A loop leucine, contacted by several antibody side chains, sits in the middle of this site on a bacterial restriction endonuclease type IV Mrr domain-containing protein. The binder is an antibody Fv. All structures and binding effects here come from computed models of the complex, with nothing measured.

Target sequence: MSKHESWRTRQYWKEVGGLLIEEFYAVRRSDKNNTAGRHIDGVIVLGEKEQIAKSSVYDLQGKDIIVIQTKASRLGMYLMGQAFFSRELMKRFKPNSIRVVAICKQSDVEMEKLCAEHNIQVVVIPDK

Starting design: VH: EVQLVQSGAEVKKPGASVKVSCKASGYNIRKGFIHWVRQAPGQGLEWIGGIFLLVNFRKYRQKFQGRVTMTADTSTSTVYMELSSLRSEDTAVYYCARQPHYFSSSESDEDQFVWGQGTLVTVSS VL: DVQVTQSPSSLSASVGDRVTITCRSSQSLQDVDGTNQLSWYLHKPGKAPQLLIYEASNRASGVPDRFSGSGSGTDFTLTISSLQPEDFATYYCMQDLGIPITFGQGTKVEIK

This is the structural model for those sequences.
């Protein structure tokens, strides 16, 4: 996650609170299983003290979470695909509930319609 | 300062519903959790559920699932708790409470909940 | 869900006595920053719950020095060093490590 993506993720987190886990390690790399390691830009655990975790690993079982994917660009299919499939990846951790947020620099009317159809909240954080 | 002011006492018959209001001032009710807690006569404090408007989040204690609904009207800065199919054991004082939030204004430097004054709901035939 | 259990359920004491109430959690209440997410409340009939101690050991503003909290992880203690007439009430521990928040069953402090 770039400096511009990290900054936007943290700006959203300041509105929501809770525990922020940056670069959550969702899928372990395995050459044996032909699997790339995958990190989620941000995971917020709702209702916990407002702080940033020191680790990319956390026990999410039974927690109410927000899954965040962030791009410092206009809302597009890359960001939407990351957000959509991040929900599916996160089910393996058996949280109580998952909300999904796509953070972008600028929105797009057609892409917002698709996000709404798939329960992806779009959050726009423009450049300073 | 953050304040929560609740609606007045209510008397209801079994099977009816009650809707208790909690009007907030001194902060944006969209930001942070608002909880509902009750105390029946001779009993301890019991969490009913919570609402977080900004992220469209509601969670209810399992025993109330299906009977409780939490809503809000941001234009009046008011949160509501509606409890249906009332029974005599639902007789209690109902409280709303705002959970501390680092990034919200507060009247206090303390990291603490702010409580409403309570609403007595009496369920009797 | 995290459960918290208080002991004793009630106690009788005289003005000036030292009172100790314990709270045990079903899992550690220590958050990732090392703080323990346990609070102590005083509750009297007809009034809102009053915060006494937050994060296990910090007195809330305006709370007299006779109230103190200690403990970490799963075991916590509220101590009233010298009980005063206004301290007859029911005391609750509460955890807010996450959602749901949960309360102990309460400890009623009665005059002897």
């Amino acid at each position: 996650m770039s400096k511009h993506e990290s900054w936007r993720t943290r700006q959203y987190w300041k509105e929501v609170g809770g525990l922020l886990i940056e670069e959550f390690y969702a899928v372990r790399r395995s050459d044996k299983n032909n699997t790339a390691g995958r990190h989620i830009d941000g995971v917020i655990v709702l209702g916990e003290k407002e702080q940033i975790a020191k680790s990319s690993v956390y026990d999410l079982q039974g927690k109410d979470i927000i899954v965040i994917q962030t791009k410092a660009s206009r809302l597009g299919m890359y960001l939407m695909g990351q957000a959509f499939f991040s929900r599916e990846l996160m089910k393996r951790f058996k949280p109580n509930s998952i909300r999904v947020v796509a953070i972008c620099k600028q929105s797009d009317v057609e892409m917002e319609k698709l996000c709404a159809e798939h329960n992806i909240q779009v959050v726009v954080i423009p450049d300073k | 300062e953050v304040q929560l002011v609740q609606s007045g006492a209510e008397v209801k018959k079994p099977g009816a519903s009650v809707k208790v209001s909690c009007k907030a001032s001194g902060y944006n009710i969209r930001k942070g959790f608002i909880h509902w807690v009750r105390q029946a006569p001779g009993q301890g404090l019991e969490w009913i559920g919570g609402i977080f408007l900004l992220v469209n989040f509601r969670k209810y204690r399992q025993k109330f699932q299906g009977r409780v609904t939490m809503t809000a009207d941001t234009s009046t800065s008011t949160v509501y708790m509606e409890l249906s199919s009332l029974r005599s054991e639902d007789t209690a004082v109902y409280y709303c409470a705002r959970q501390p939030h680092y990034f919200s204004s507060s009247e206090s430097d303390e990291d603490q909940f702010v409580w409403g004054q309570g609403t007595l709901v009496t369920v009797s035939s | 869900d995290v459960q918290v259990t208080q002991s004793p359920s009630s106690l009788s004491a005289s003005v000036g006595d030292r009172v100790t109430i314990t709270c045990r959690s079903s899992q550690s209440l220590q958050d990732v920053d090392g703080t323990n997410q346990l609070s102590w409340y005083l509750h009297k009939p007809g009034k809102a719950p009053q915060l006494l101690i937050y994060e296990a050991s910090n007195r809330a503003s305006g709370v007299p020095d006779r109230f103190s909290g200690s403990g970490s992880g799963t075991d916590f203690t509220l101590t009233i060093s010298s009980l005063q007439p206004e301290d007859f009430a029911t005391y609750y521990c509460m955890q807010d490590l996450g959602i749901p928040i949960t309360f102990g069953q309460g400890t009623k402090v009665e005059i002897k």

Numbering is sequential along each chain and follows no antibody scheme. Binder residues are marked heavy or light, and all others belong to the target. That leucine, L46, begins a loop running through G47, E48, K49, E50 and Q51. Nearby are a helix ending in E15 and V16, and strands carrying D64, I66 and R99.

## Step 1: heavy 33

The first substitution is F to W at heavy position 33, in CDR-H1, where the phenylalanine rests on L46 and G47. It is predicted to be severely damaging. The variant has no reliable modelled pose, possibly because the larger indole cannot fit against the loop.

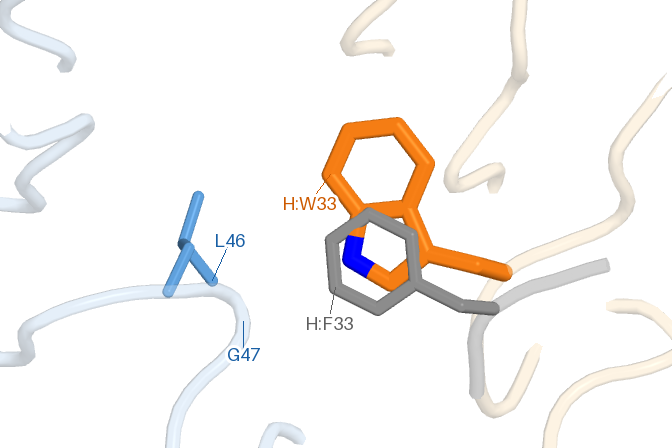
F to W at heavy position 33, with the old side chain gray, the new one orange, and target L46 and G47 blue. These views use one predicted model apiece and draw its polar contacts as dashes; the description keeps to bonds found in a majority of the models.

## Step 2: heavy 33 and 55

F to W at heavy position 33 now comes with V to I at heavy position 55. This CDR-H2 valine touches V16, L46 and I66, and its backbone hydrogen-bonds to R99. The prediction is again very damaging, with no dependable pose. Tryptophan alone does as much, so little is learned about isoleucine.

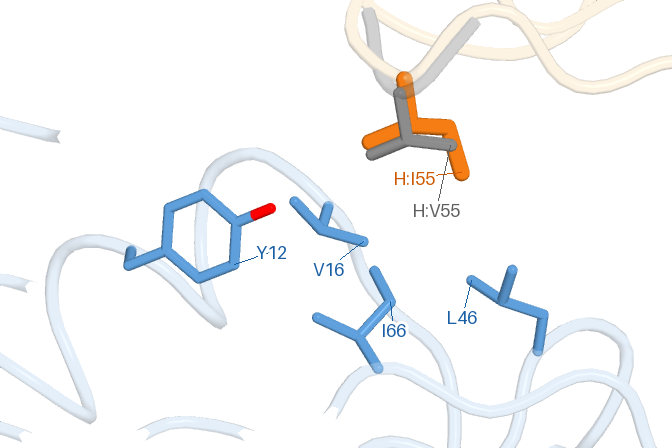
V to I at heavy position 55, near target Y12, V16, L46 and I66.

## Step 3: heavy 102

Y to K at heavy position 102 replaces a CDR-H3 ring lying against K49 and E50, at a residue whose backbone bonds to E50. Relative to the start, this is predicted to be highly damaging. No trustworthy pose emerges. Lost ring packing may matter in this sequence context, but the cause is unclear.

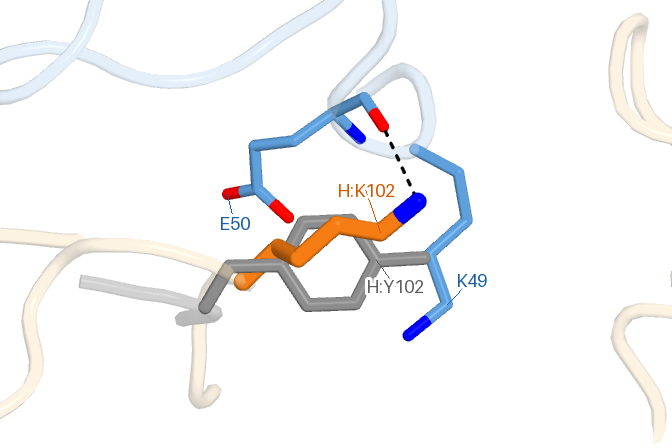
Y to K at heavy position 102, beside target K49 and E50.

## Step 4: light 55

E to Y at light position 55 changes a CDR-L2 glutamate that forms a salt bridge with K49. A strongly damaging effect is predicted. The binder cannot be placed reliably, plausibly because neutral tyrosine cannot supply the charge that pairs with the lysine.

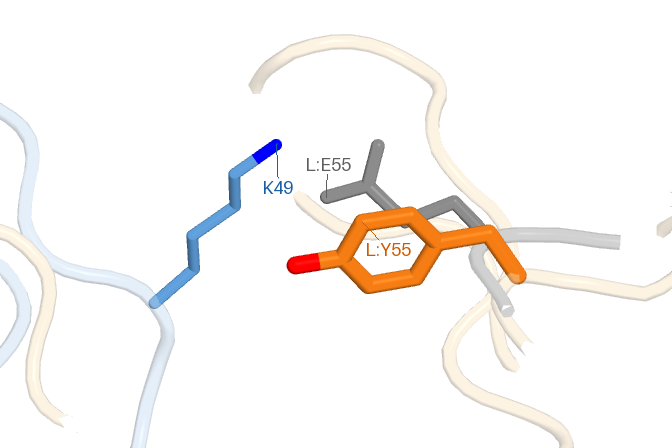
E to Y at light position 55, beside target K49.

## Step 5: heavy 55 and 101

V to I at heavy position 55, over V16, L46 and I66, accompanies H to N at heavy position 101, where the CDR-H3 histidine touches and hydrogen-bonds to E50. Together they are predicted to be very damaging, and the pose is uncertain. Isoleucine might crowd the patch or asparagine might fall short of E50, but the two effects cannot be separated.

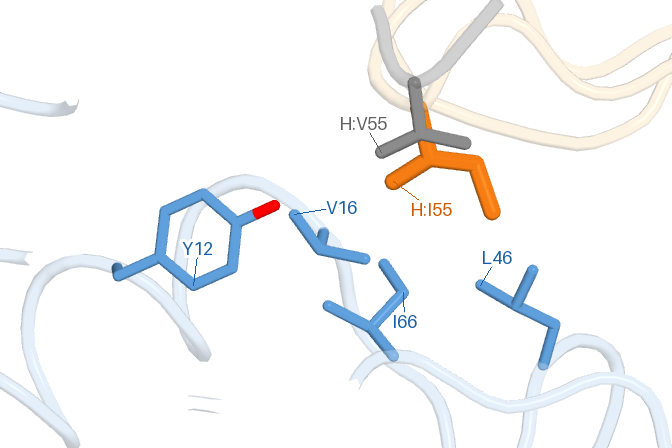
V to I at heavy position 55, overlaid on the earlier pose with target Y12, V16, L46 and I66.

## Step 6: heavy 102 and light 33

Y to K at heavy position 102, against K49 and E50, is paired with D to S at light position 33. That CDR-L1 aspartate makes a salt bridge with K49, touches Q51 and bonds to it through the backbone. The pair is predicted to be advantageous and becomes the running best.

Heavy K102 rests on E50. Light S33 gives up the salt bridge but adds a hydrogen bond to Q51, and a close approach of like charges between light D31 and E48 disappears. Since the lysine alone is predicted to be damaging, serine makes the difference, perhaps by easing the crowding of negative charge.

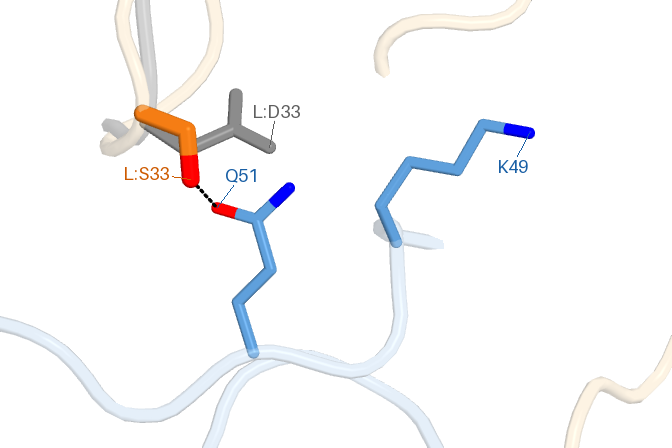
D to S at light position 33, with target K49 and Q51.

## Step 7: heavy 57 and 99

This step combines F to Q at heavy position 57 with Q to N at heavy position 99. The CDR-H2 phenylalanine lies across L46, D64 and R99, while the CDR-H3 glutamine only grazes G47. The result is predicted to be severely damaging, with no settled pose. Losing the aromatic cover over L46 is a likely cause, though neither substitution is tested alone.

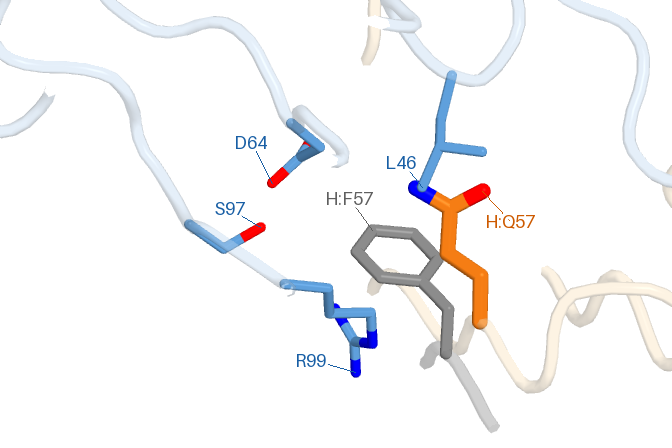
F to Q at heavy position 57, overlaid on the earlier pose with target L46, D64, S97 and R99.

## Step 8: heavy 55 and 59

V to M at heavy position 55 alters the contact with V16, L46 and I66, and K to H at heavy position 59 replaces the salt-bridge partner of D64. The combination is predicted to be strongly damaging.

Methionine keeps V16 and I66 but loses L46. Histidine touches D64 and N96, with a hydrogen bond in place of the salt bridge. Heavy F57 also leaves R99, and heavy H101 loses a bond to the E15 backbone. Poorer packing and weaker charge pairing may both contribute.

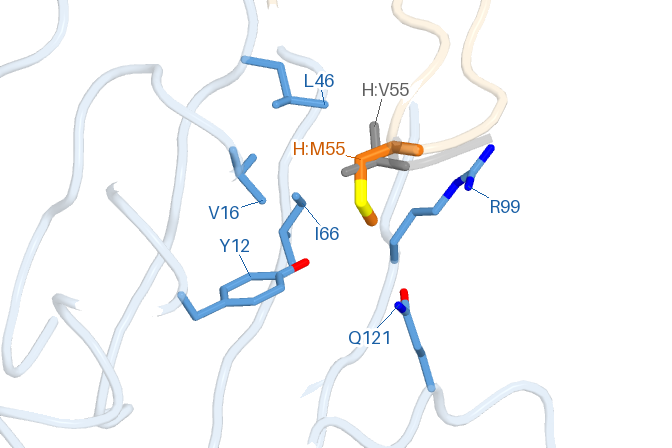
V to M at heavy position 55, among target residues including V16, L46, I66 and R99.

## Step 9: light 97 and 101

In CDR-L3, L to K at light position 97 joins I to L at light position 101. The old leucine only brushes G47 and E48, and the isoleucine has no consistent target contact. Predicted to be advantageous, both enter the running best.

The new residues engage the target no more than the old, and light Q37 slips off K49, so the contacts do not explain the gain. Longer-range attraction between the lysine and E48 is one possibility.

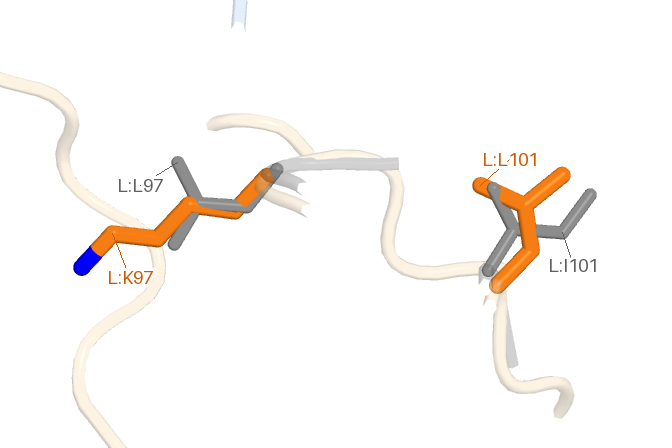
L to K at light position 97 and I to L at light position 101, with no target residue near enough to draw.

## Step 10: heavy 52

F to H at heavy position 52 exchanges a CDR-H2 ring that touches V16 and L46. This substitution is predicted to be advantageous and is carried forward.

Histidine stays against V16 and hydrogen-bonds to its backbone, although it lets go of L46 and heavy K102 stops packing against E50. Helix ends often expose unpaired carbonyls, so a ring that can donate a hydrogen bond probably suits this spot.

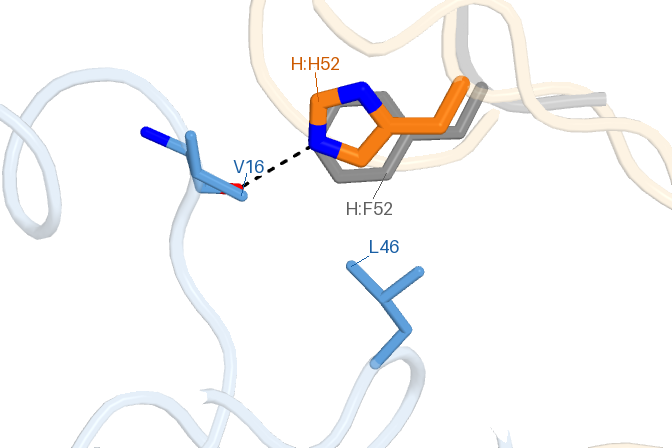
F to H at heavy position 52, with target V16 and L46.

## Step 11: heavy 54 and light 98

L to K at heavy position 54 is tried with G to Y at light position 98. The leucine sits on E15 and V16, and the glycine skims G47 and E48. The models predict a very damaging effect.

Lysine retains only E15, tyrosine reaches K63, and light V32 loses Y58. Uncovering V16 or adding bulk to CDR-L3 could be responsible.

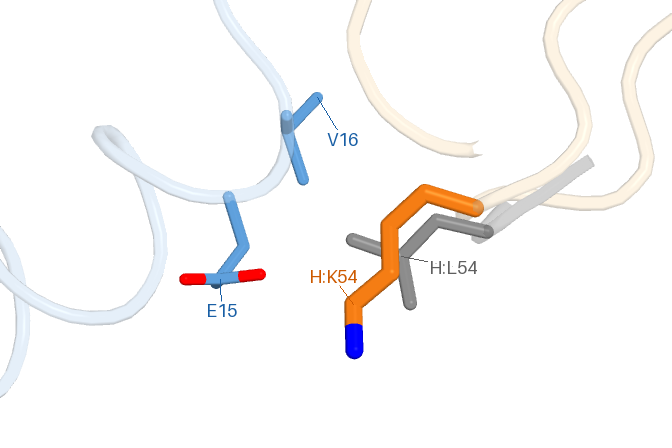
L to K at heavy position 54, beside target E15 and V16.

## Step 12: heavy 55

V to Q at heavy position 55 changes only the valine that meets V16, L46 and I66. It is predicted to be highly damaging.

The binder shifts, with glutamine touching G17 and L46 and bonding to E50 and the backbone of G47 and E48. Other contacts form, but heavy K31 loses its salt bridge to E15, heavy F33 leaves L46, and heavy H52 loses its bond to V16. A polar amide apparently suits the hydrophobic patch poorly, and new hydrogen bonds do not compensate.

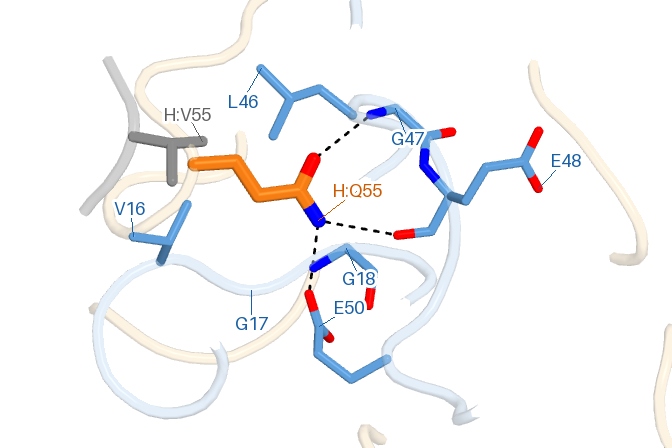
V to Q at heavy position 55, with the old binder overlaid on the new pose near target V16, G17, L46, G47, E48 and E50.

## Step 13: heavy 54 and light 33

L to F at heavy position 54, on E15 and V16, comes with S to D at light position 33, reverting the serine that bonds to Q51. The pair is predicted to be tolerated, with essentially no change, and is not kept.

Phenylalanine holds both helix contacts and adds Y12. Aspartate regains the K49 salt bridge, while light D31 again sits close to E48. Gains and costs may cancel, or both may be small here.

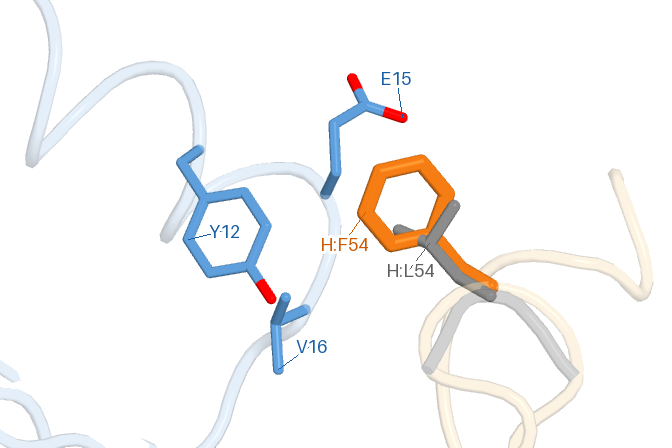
L to F at heavy position 54, with target Y12, E15 and V16.

## Step 14: heavy 33 and 101

F to S at heavy position 33, on L46 and G47, is combined with H to Y at heavy position 101. The histidine now touches V16 and E50, bonding to E50 and the E15 backbone. The predicted outcome is severely damaging.

Serine makes no lasting contact. Tyrosine still touches E50 but bonds to the K14 backbone instead. Light D96 replaces light E55 as the partner of K49, and light I99 replaces heavy Q99 in bonding to G47. Either lost loop packing or the rearranged polar network could explain the drop.

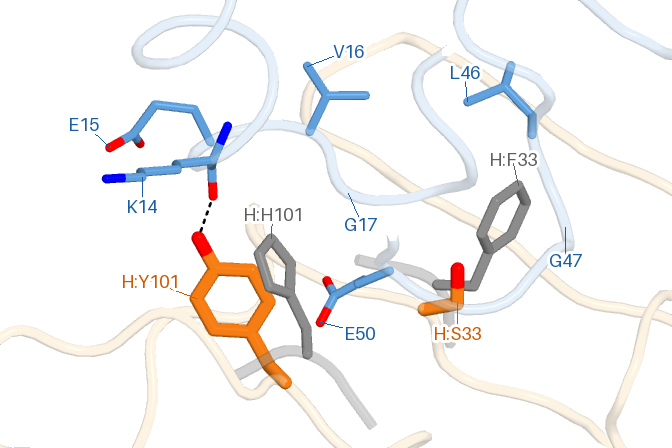
H to Y at heavy position 101 and F to S at heavy position 33, near target K14, E15, V16, L46, G47 and E50.

## Step 15: heavy 33

F to L at heavy position 33 puts an aliphatic side chain where the ring meets L46 and G47. It is predicted to be tolerated and about neutral, so the running best stands. Leucine makes only glancing contact with both, suggesting that a medium-sized hydrophobic residue is enough.

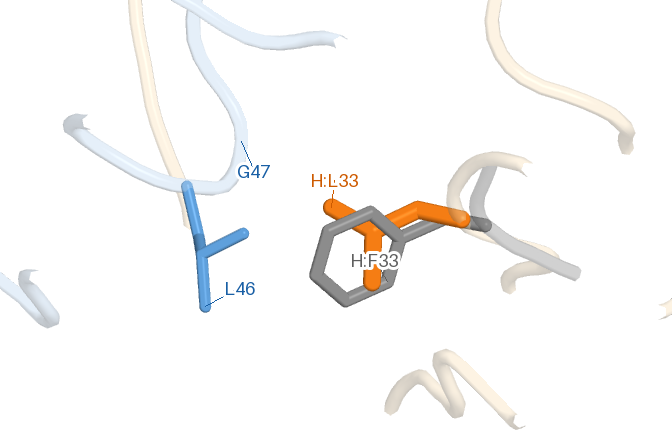
F to L at heavy position 33, beside target L46 and G47.

## Step 16: heavy 33 and 57

F to Y at heavy position 33, against L46 and G47, accompanies F to D at heavy position 57, against L46, D64 and R99. This pair is predicted to be very damaging.

Tyrosine preserves both loop contacts. Aspartate gains a salt bridge with R99 but loses L46 and D64. That points toward position 57, where an acid uncovers L46 and may repel D64, although a cost from tyrosine cannot be excluded.

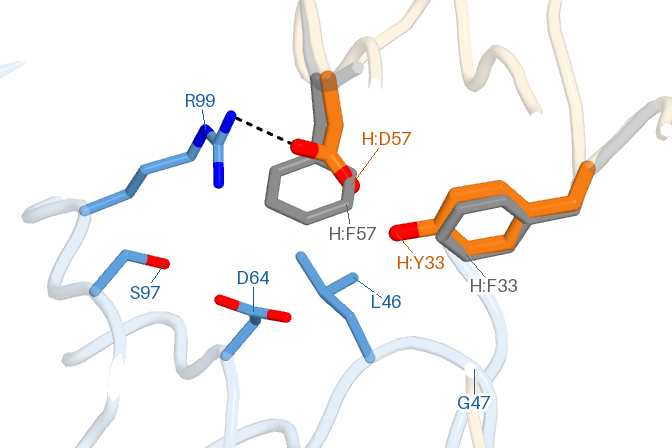
F to D at heavy position 57 and F to Y at heavy position 33, with target L46, G47, D64, S97 and R99.

## The resulting design

The best overall is the design from step 10, predicted to be far better than the start and modelled with a confident interface. It carries heavy H52 and K102, and light S33, K97 and L101.

Final sequence: VH: EVQLVQSGAEVKKPGASVKVSCKASGYNIRKGFIHWVRQAPGQGLEWIGGIHLLVNFRKYRQKFQGRVTMTADTSTSTVYMELSSLRSEDTAVYYCARQPHKFSSSESDEDQFVWGQGTLVTVSS VL: DVQVTQSPSSLSASVGDRVTITCRSSQSLQDVSGTNQLSWYLHKPGKAPQLLIYEASNRASGVPDRFSGSGSGTDFTLTISSLQPEDFATYYCMQDKGIPLTFGQGTKVEIK

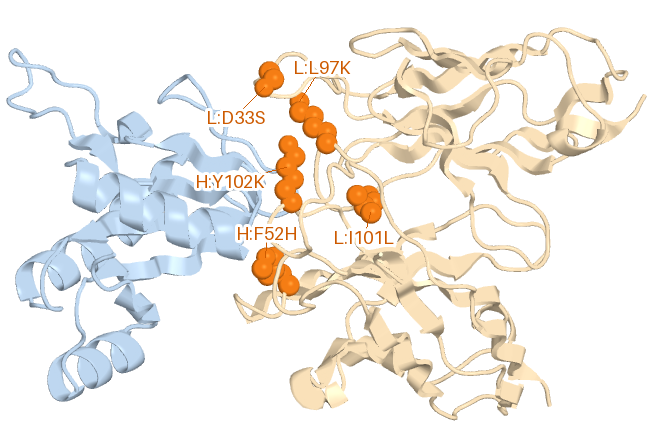
The final complex, with the target pale blue, the binder pale orange and the substituted side chains as orange spheres.

## What this target wants

The predictions favor hydrophobic cover over V16, L46 and I66: valine at heavy 55, phenylalanine at heavy 57, phenylalanine or leucine at heavy 33, and leucine or perhaps phenylalanine at heavy 54. At the helix end they favor histidines at heavy 52 and 101, which both pack and bond to the target backbone.

Around this core, the best model pairs heavy K31 with E15, heavy K59 with D64, and light E55 with K49. A neutral serine at light 33 suits Q51, at least alongside heavy K102.

The clearest things to avoid are tryptophan at heavy 33, glutamine at heavy 55, tyrosine at light 55, and lysine at heavy 102 as a lone change to the start. Polar replacements at heavy 33, 54 and 57 also look unfavorable, though that evidence comes only from paired substitutions.